# Side-chain preferences of a minibinder against a Variovorax LytTR-type protein

The target is an HTH LytTR-type domain-containing protein from an unclassified Variovorax, and the sequence used here may represent a single domain of it.

Target sequence: MQSRSPLYLLERSDVGVVQLDRDLRVIAMNSFARRVLPVEDKEPFEKMVLSFHPERSQPKVKFLLDQAECPVSNPPPMTMIINIPERVLLIKVAKLSDLRGDTASYTLIFYDITELVAGEEPAVQKPQAKRQLQKIPTVSQNRIVLVDIEAVTYIRAEGHYTWVSTAQGSSFCNLNISDLAERLDGVSFLRIHRSYLANLDYAEQILRDDGKVSLKLRGEATPLPVARTSVPRLLEQLGIAEIEALRG

The binder is a 71-residue miniprotein that starts from this sequence: HPLVGLNMEDMKEILEEYAEILREVIKENGGELSEEDFLLVFEVYFTALSYFADDFDKEELKEFFREKVNQ

The predicted pose of the binder on its target:
Amino acid sequence: MQSRSPLYLLERSDVGVVQLDRDLRVIAMNSFARRVLPVEDKEPFEKMVLSFHPERSQPKVKFLLDQAECPVSNPPPMTMIINIPERVLLIKVAKLSDLRGDTASYTLIFYDITELVAGEEPAVQKPQAKRQLQKIPTVSQNRIVLVDIEAVTYIRAEGHYTWVSTAQGSSFCNLNISDLAERLDGVSFLRIHRSYLANLDYAEQILRDDGKVSLKLRGEATPLPVARTSVPRLLEQLGIAEIEALRG
Amino acid sequence: HPLVGLNMEDMKEILEEYAEILREVIKENGGELSEEDFLLVFEVYFTALSYFADDFDKEELKEFFREKVNQ
């Protein structure tokens, strides 16, 4: 066996690389990948790559690996948040030519976009605060598009994923609505329903019909449902501003 | 460097920065780079950038990167 992996050429990059054999066992990784993956020193190579990922991230990694086996697919990008330390990663699996021409080899490629999508780190006196997002990574035509949160009217949950609405339409996002809600809570967004996160900067009208409350957003044709338990907080955040305007 | 809708010029600027780093690594490790190793490194960097790119010519980017690595 060769004694040196070509990955030493990537030791100073901000890209994580994990090389896998046909059985999805790790045969090499660069330093960035070792810092991102929860791998202890001296862990043997040849462990299954899925054993290194947090349980909640494993379905996403498995989905990427399965797509790399599809002969007709151009695999879509995947966005993940990992927790130790908190990072926002883009992940793709590629079949790359290795030094020996084995076309069955796989490579996981990680790109850390945390500094591209997150705001400034919390002040030292608030070390437990979630780092807020300034951009949301969405998927369009097999590429990532970073959407400014100011352009987002609302976010809708769909299973484990979300759809991000803007004036240009809706875009798919790999992040779930709970993760987004935690990282948009310090801005103009409010979770008005288990499936909806609304940008209150676009709030136009509150509709009441048959005891049901809906929120009409500027630029959106269909009002969003407001969960009964969310109505008081919604009215407070909007009503306080409207009451003060009426007094001026 | 904002990564919103990278064009060919943006990708070349980033690849040039990577090429500078790669040249230093090559020098520290004996000053040789096989074609196979070059292609692996290019594929990794291209894949990472391709998530953000509009309209690109992969072969043109590869030859640009090769030129900068060999400076």
């Amino acid at each position: 066996m060769q004694s040196r992996s070509p990955l030493y050429l990537l030791e100073r990059s901000d890209v994580g690389v994990v090389q896998l054999d046909r059985d999805l066992r790790v045969i090499a990784m660069n330093s960035f990948a070792r810092r991102v993956l929860p791998v202890e020193d001296k862990e043997p190579f040849e462990k299954m790559v899925l054993s290194f990922h947090p349980e909640r991230s494993q379905p996403k990694v498995k989905f990427l690996l399965d797509q790399a086996e599809c002969p007709v697919s151009n695999p879509p990008p995947m966005t993940m948040i990992i927790n130790i330390p908190e990072r926002v990663l883009l992940i793709k699996v590629a079949k790359l030519s290795d030094l020996r021409g084995d076309t069955a080899s796989y490579t996981l490629i990680f790109y850390d976009i945390t500094e591209l999508v997150a705001g400034e780190e919390p002040a030292v006196q608030k070390p437990q605060a979630k780092r807020q997002l300034q951009k949301i990574p969405t998927v369009s035509q097999n590429r990532i598009v970073l959407v400014d949160i100011e352009a987002v009217t609302y976010i809708r949950a769909e299973g484990h994923y979300t759809w991000v609405s803007t004036a240009q339409g809706s875009s798919f996002c790999n992040l779930n609505i709970s993760d987004l809600a935690e990282r948009l809570d310090g801005v103009s967004f409010l979770r008005i329903h288990r499936s909806y996160l609304a940008n209150l900067d676009y709030a136009e009208q509150i509709l009441r019909d048959d005891g049901k409350v809906s929120l009409k957003l500027r630029g959106e044709a269909t009002p969003l449902p407001v969960a009964r338990t969310s109505v008081p907080r919604l009215l407070e955040q909007l009503g306080i501003a409207e009451i003060e305007a009426l007094r001026g | 460097h904002p990564l919103v809708g990278l064009n060919m010029e943006d990708m070349k600027e980033i690849l040039e920065e990577y090429a500078e780093i790669l040249r230093e690594v090559i020098k520290e490790n004996g000053g040789e780079l096989s074609e196979e190793d070059f292609l692996l490194v290019f594929e990794v960097y291209f894949t990472a950038l391709s998530y953000f790119a509009d309209d690109f010519d992969k072969e043109e980017l590869k030859e640009f990167f090769r030129e900068k690595v060999n400076q």

The site on the target spans a short helix, P6 to L10, the following loop, R12 to V15, and a largely hydrophobic strand surface that includes L90, K92, I109, Y111 and I144. The binder's first helix lies against the target helix and loop, while its second extends from there across the strands.

All structures here are computed rather than measured, as is every judgement that a swap strengthens, weakens or preserves binding. Each design makes one swap in the baseline, the best binder up to that point, and is compared with it.

## 1. V25→Y

Bearing the V25→Y swap, the binder is predicted to hold the target with about the same strength. In the baseline, V25 of the first helix rests against target Y8, L9 and R12. The tyrosine keeps L9, reaches R4, S5 and P6, and hydrogen-bonds to the backbone of R4.

The binder also shifts. Its second helix gains contacts with target P6, A94 and I109, while its first loses the E28 salt bridge to R12 and the packing of L22 and N29. These gains and losses plausibly cancel, and valine stays.

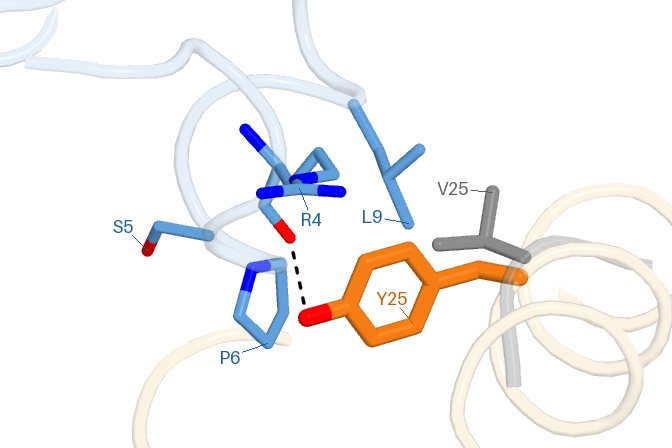
V25→Y beside target R4, S5, P6 and L9, with the old binder laid onto the new pose, the old side chain in gray, the new one in orange and target residues in blue. In every panel, a dashed line is a polar contact in that particular model; the description keeps to bonds found in a majority of the models.

## 2. D54→Q

As a result of D54→Q, predicted affinity decreases. D54, in the loop after the binder's second helix, forms a salt bridge with target R143. Glutamine is polar but uncharged, so the loss of that pairing is a likely cause, although the variant cannot be placed reliably enough to confirm it. Aspartate is retained.

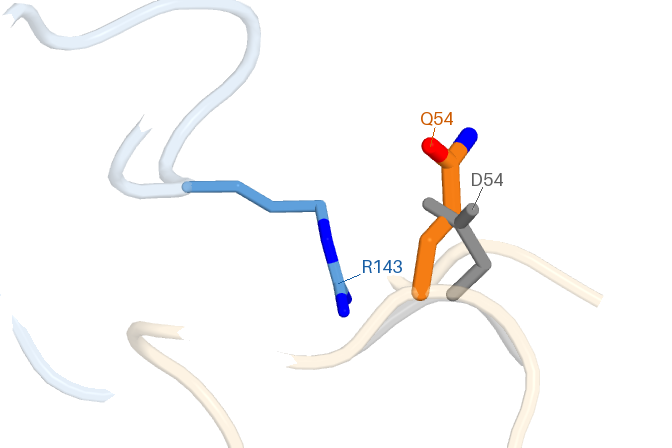
D54→Q shown with target R143.

## 3. D37→L

Following D37→L, computed affinity falls far below that of the baseline. D37 sits early in the binder's second helix and touches target L9. Leucine might seem a better partner for that hydrophobic neighbour, yet the variant has no dependable binding pose. The original contact does not explain so large a loss, and the swap is dropped.

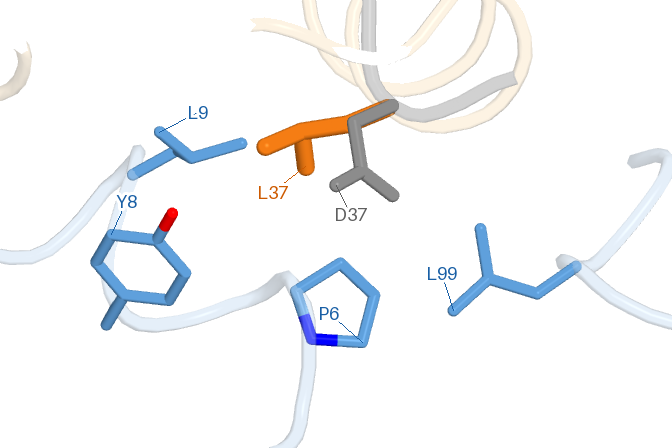
D37→L, with the variant laid onto the earlier pose, near target P6, Y8, L9 and L99.

## 4. V44→N

V44→N is predicted to weaken binding. V44 lies in the middle of the binder's second helix, against target L10 and V17. The variant's placement is uncertain, but an amide among these nonpolar side chains would probably give up water without finding hydrogen-bond partners in return. The baseline keeps valine.

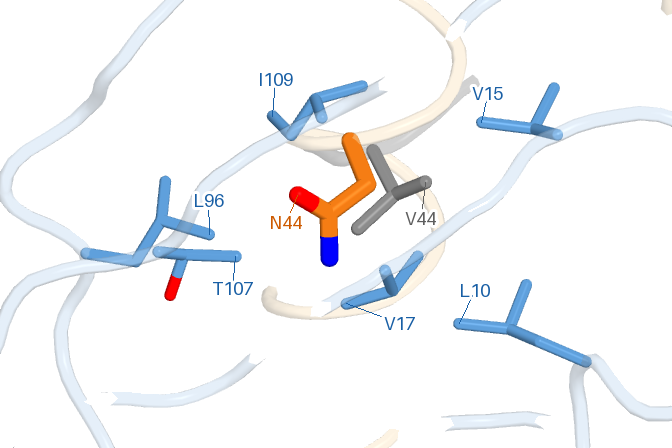
V44→N, with the variant superposed on the earlier pose, among target L10, V15, V17, L96, T107 and I109.

## 5. D37→F

Modelled affinity after D37→F stands below that of the baseline. Again no trustworthy pose emerges, so what replaces the aspartate's contact with target L9 is unknown. Phenylalanine costs less than the smaller leucine, which argues against bulk alone and suggests that the shared problem is the missing carboxylate. D37 remains.

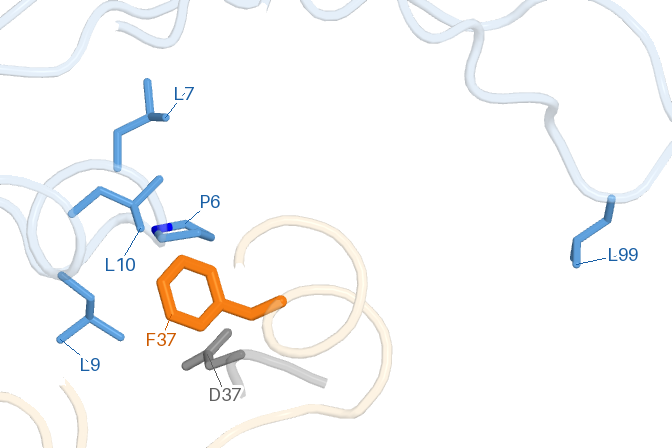
D37→F with target P6, L7, L9, L10 and L99.

## 6. Y51→W

For Y51→W, binding is expected to rise sharply. Near the end of the binder's second helix, Y51 lies against target P77, L90, K92 and I144, and its backbone hydrogen-bonds to that of I144. Tryptophan preserves this bond and the contacts with P77, L90 and K92, while trading the packing against I144 for I109, F110 and Y111.

The larger indole appears to cover the strand surface more fully, outweighing the contacts that binder T47 loses with K92 and binder A48 with Y111. This design becomes the baseline.

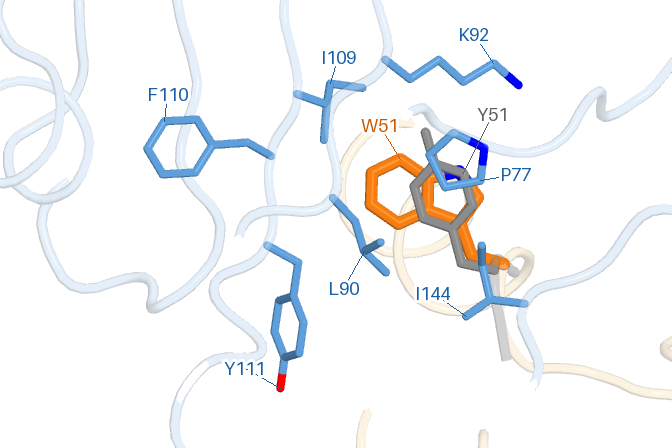
Y51→W among target P77, L90, K92, I109, F110, Y111 and I144.

## 7. F56→Y

With F56→Y, the binder's predicted grip on the target is essentially unchanged. F56, in a binder loop, only grazes target N74, and tyrosine makes no persistent contact. The added hydroxyl seems to find no partner at this edge of the interface, and the swap is not carried forward.

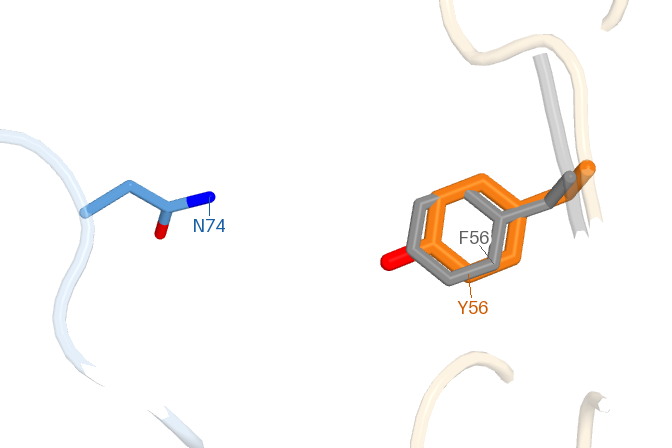
F56→Y shown with target N74.

## 8. V41→F

As a result of V41→F, computed affinity drops steeply. V41, on the binder's second helix, nestles against target L9 and L10. Phenylalanine keeps no stable contact with the target, and its neighbours suffer too: binder L40 loses target L96, and binder V44 loses L10. The likely reading is that a space suited to valine cannot accept an aromatic ring, however hydrophobic. Valine is kept.

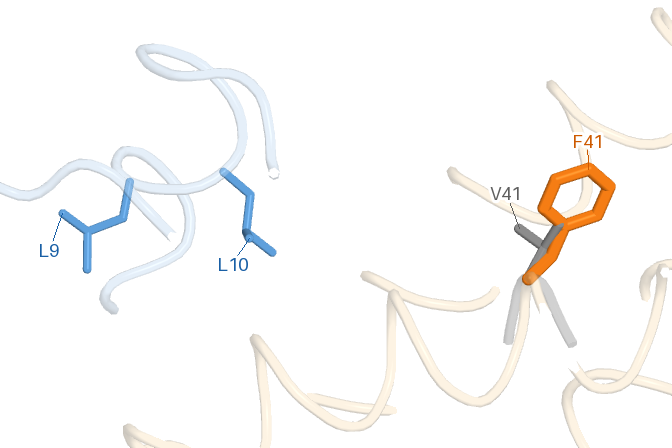
V41→F beside target L9 and L10.

## 9. Y18→I

Relative to the baseline, predicted affinity following Y18→I decreases. Y18, on the binder's first helix, hydrogen-bonds to target D14. The shorter isoleucine has no hydroxyl and makes no lasting contact. The binder moves, and its E28, N29 and L33 part from target R12, Y8 and L9, respectively. The tyrosine may therefore help to position the whole helix, and it stays.

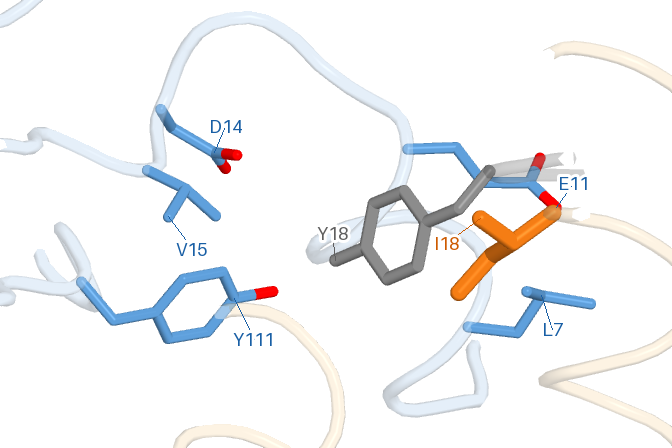
Y18→I with target L7, E11, D14, V15 and Y111.

## 10. L40→F

L40→F improves predicted binding. In the baseline, L40 of the second helix touches target P6 and L96. Phenylalanine keeps both and adds L7 and L10, while binder Y18 now also packs against D14. Unlike neighbouring position 41, this position seems to have room for a ring, which fills hydrophobic space between the target helix and L96. The design, carrying F40 and W51, becomes the baseline.

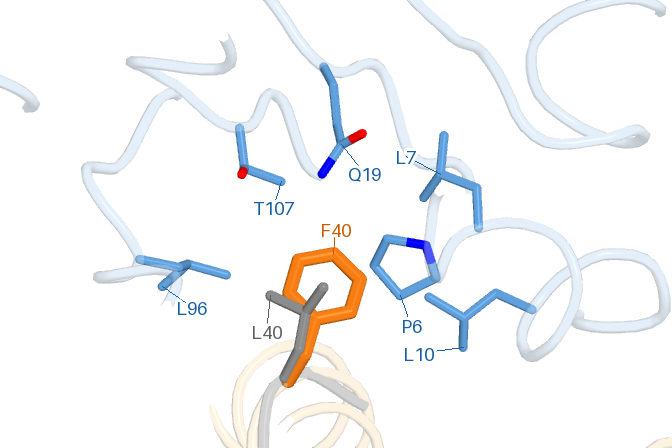
L40→F among target P6, L7, L10, Q19, L96 and T107.

## 11. L22→V

Computed affinity after L22→V stands about level with that of the baseline. L22, on the binder's first helix, leans on target L9. The shorter valine only brushes it, and binder D37 loses its contact with L9 as well. These contacts seem to contribute little, perhaps because other binder residues also surround L9. The baseline retains leucine.

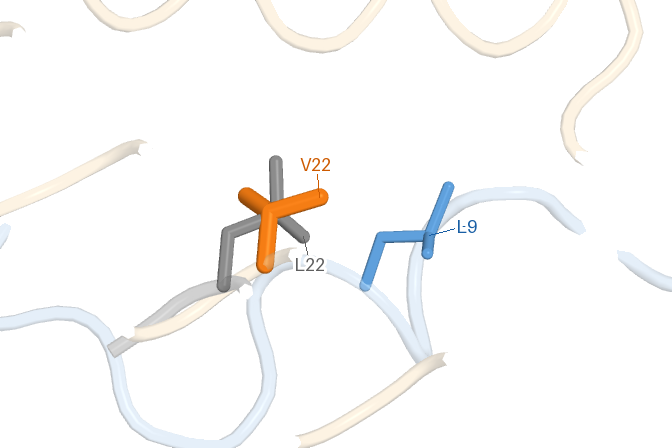
L22→V beside target L9.

## 12. W51→D

For W51→D, binding is expected to fall. The baseline's tryptophan covers target P77, L90, K92, I109 and Y111. Aspartate keeps P77 and the backbone hydrogen bond to I144, and forms a salt bridge with K92, but gives up the remaining packing. The new charge pair apparently cannot replace broad nonpolar coverage, a reading that also fits tryptophan's advantage over tyrosine. W51 is retained.

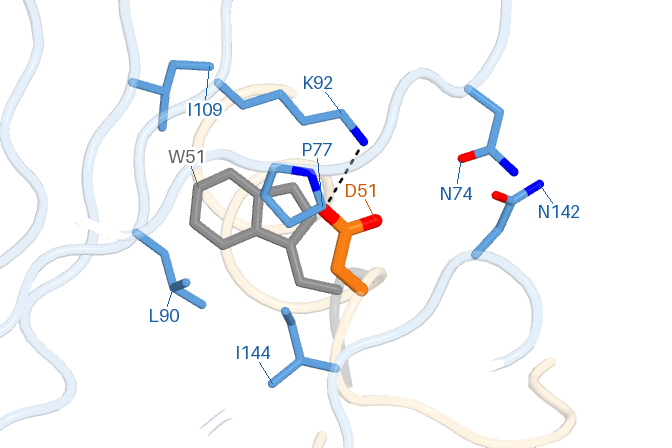
W51→D with target N74, P77, L90, K92, I109, N142 and I144.

## 13. A48→V

Bearing A48→V, the binder is predicted to bind the target more strongly. A48, on the second helix, touches only target V15 in the baseline. Valine keeps V15 and also reaches Y111, restoring a contact that this position lost when tryptophan entered at 51. Its extra methyl groups probably fill a small gap. V48 joins F40 and W51 in the new baseline.

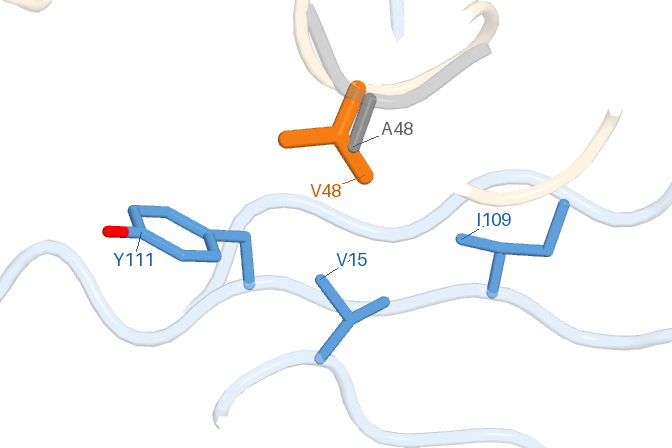
A48→V near target V15, I109 and Y111.

## 14. L3→M

After L3→M, predicted affinity holds at about the same level. L3, in the binder's N-terminal loop, has no consistent contact with the target, whereas methionine reaches target Y111. The added contact brings no clear benefit, possibly because ordering a flexible side chain on a loop offsets the gain. The swap is not adopted.

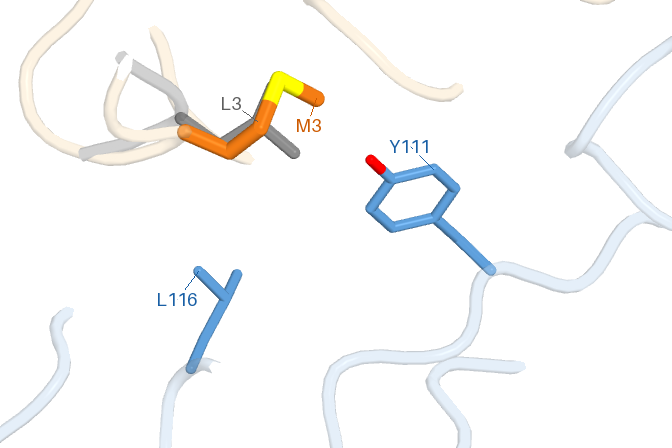
L3→M near target Y111 and L116.

## 15. H1→V

With the baseline as reference, computed affinity following H1→V is roughly maintained. Neither histidine nor valine at the binder's N-terminus engages the target steadily, consistent with a position outside the interface. Histidine remains.

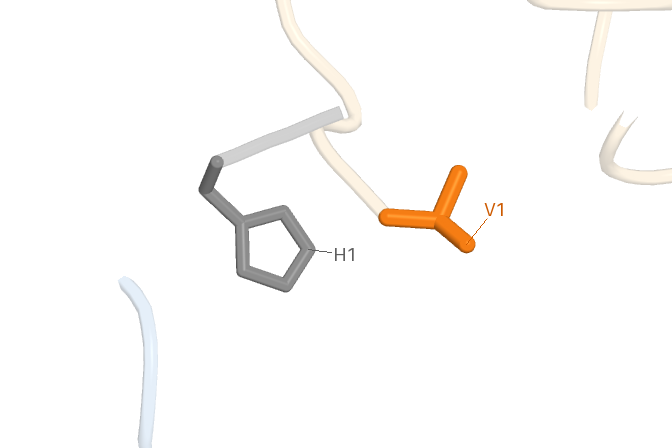
H1→V, with the old binder laid onto the new pose and no target residue close enough to be drawn.

## The resulting binder and the target's preferences

The best design overall combines L40→F, A48→V and Y51→W. It is predicted to bind far better than the starting binder, and its interface is modelled with confidence.

Final sequence: HPLVGLNMEDMKEILEEYAEILREVIKENGGELSEEDFLFVFEVYFTVLSWFADDFDKEELKEFFREKVNQ

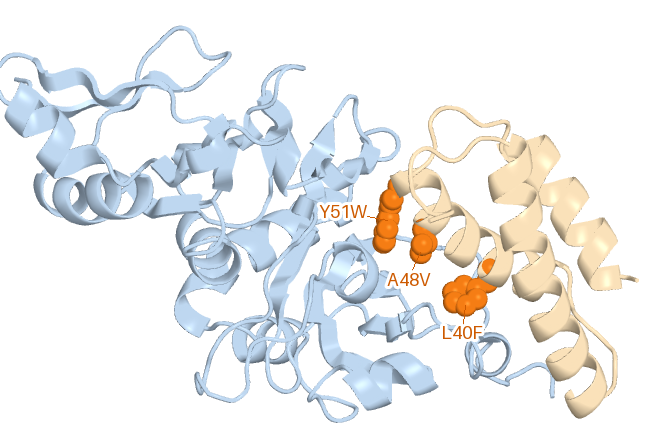
The whole final complex, with the target in pale blue, the binder in pale orange and the side chains that differ from the start as orange spheres.

The predictions favor a hydrophobic face on the binder's second helix, with each side chain sized to its place. Large aromatics suit position 51, where tryptophan gives the largest predicted gain over the target strands, and position 40, where phenylalanine spans the target helix and L96. Between them, valine is the preferred residue of those tried at 41, 44 and 48. A ring at 41, a polar amide at 44 and a small acid at 51 are best avoided.

Around this face, the predictions favor keeping the polar partners: tyrosine at binder position 18 for target D14, aspartate at 54 for target R143, and aspartate rather than a hydrophobic residue at 37. In the final complex D37 forms a salt bridge with target R100, which may account for that preference, although the pairing is absent from the starting model. The swaps tried at binder positions 1, 3, 22, 25 and 56 leave predicted binding about the same. What this target appears to want is closely fitted nonpolar packing along the second helix, with the surrounding hydrogen bonds and charge pairs intact.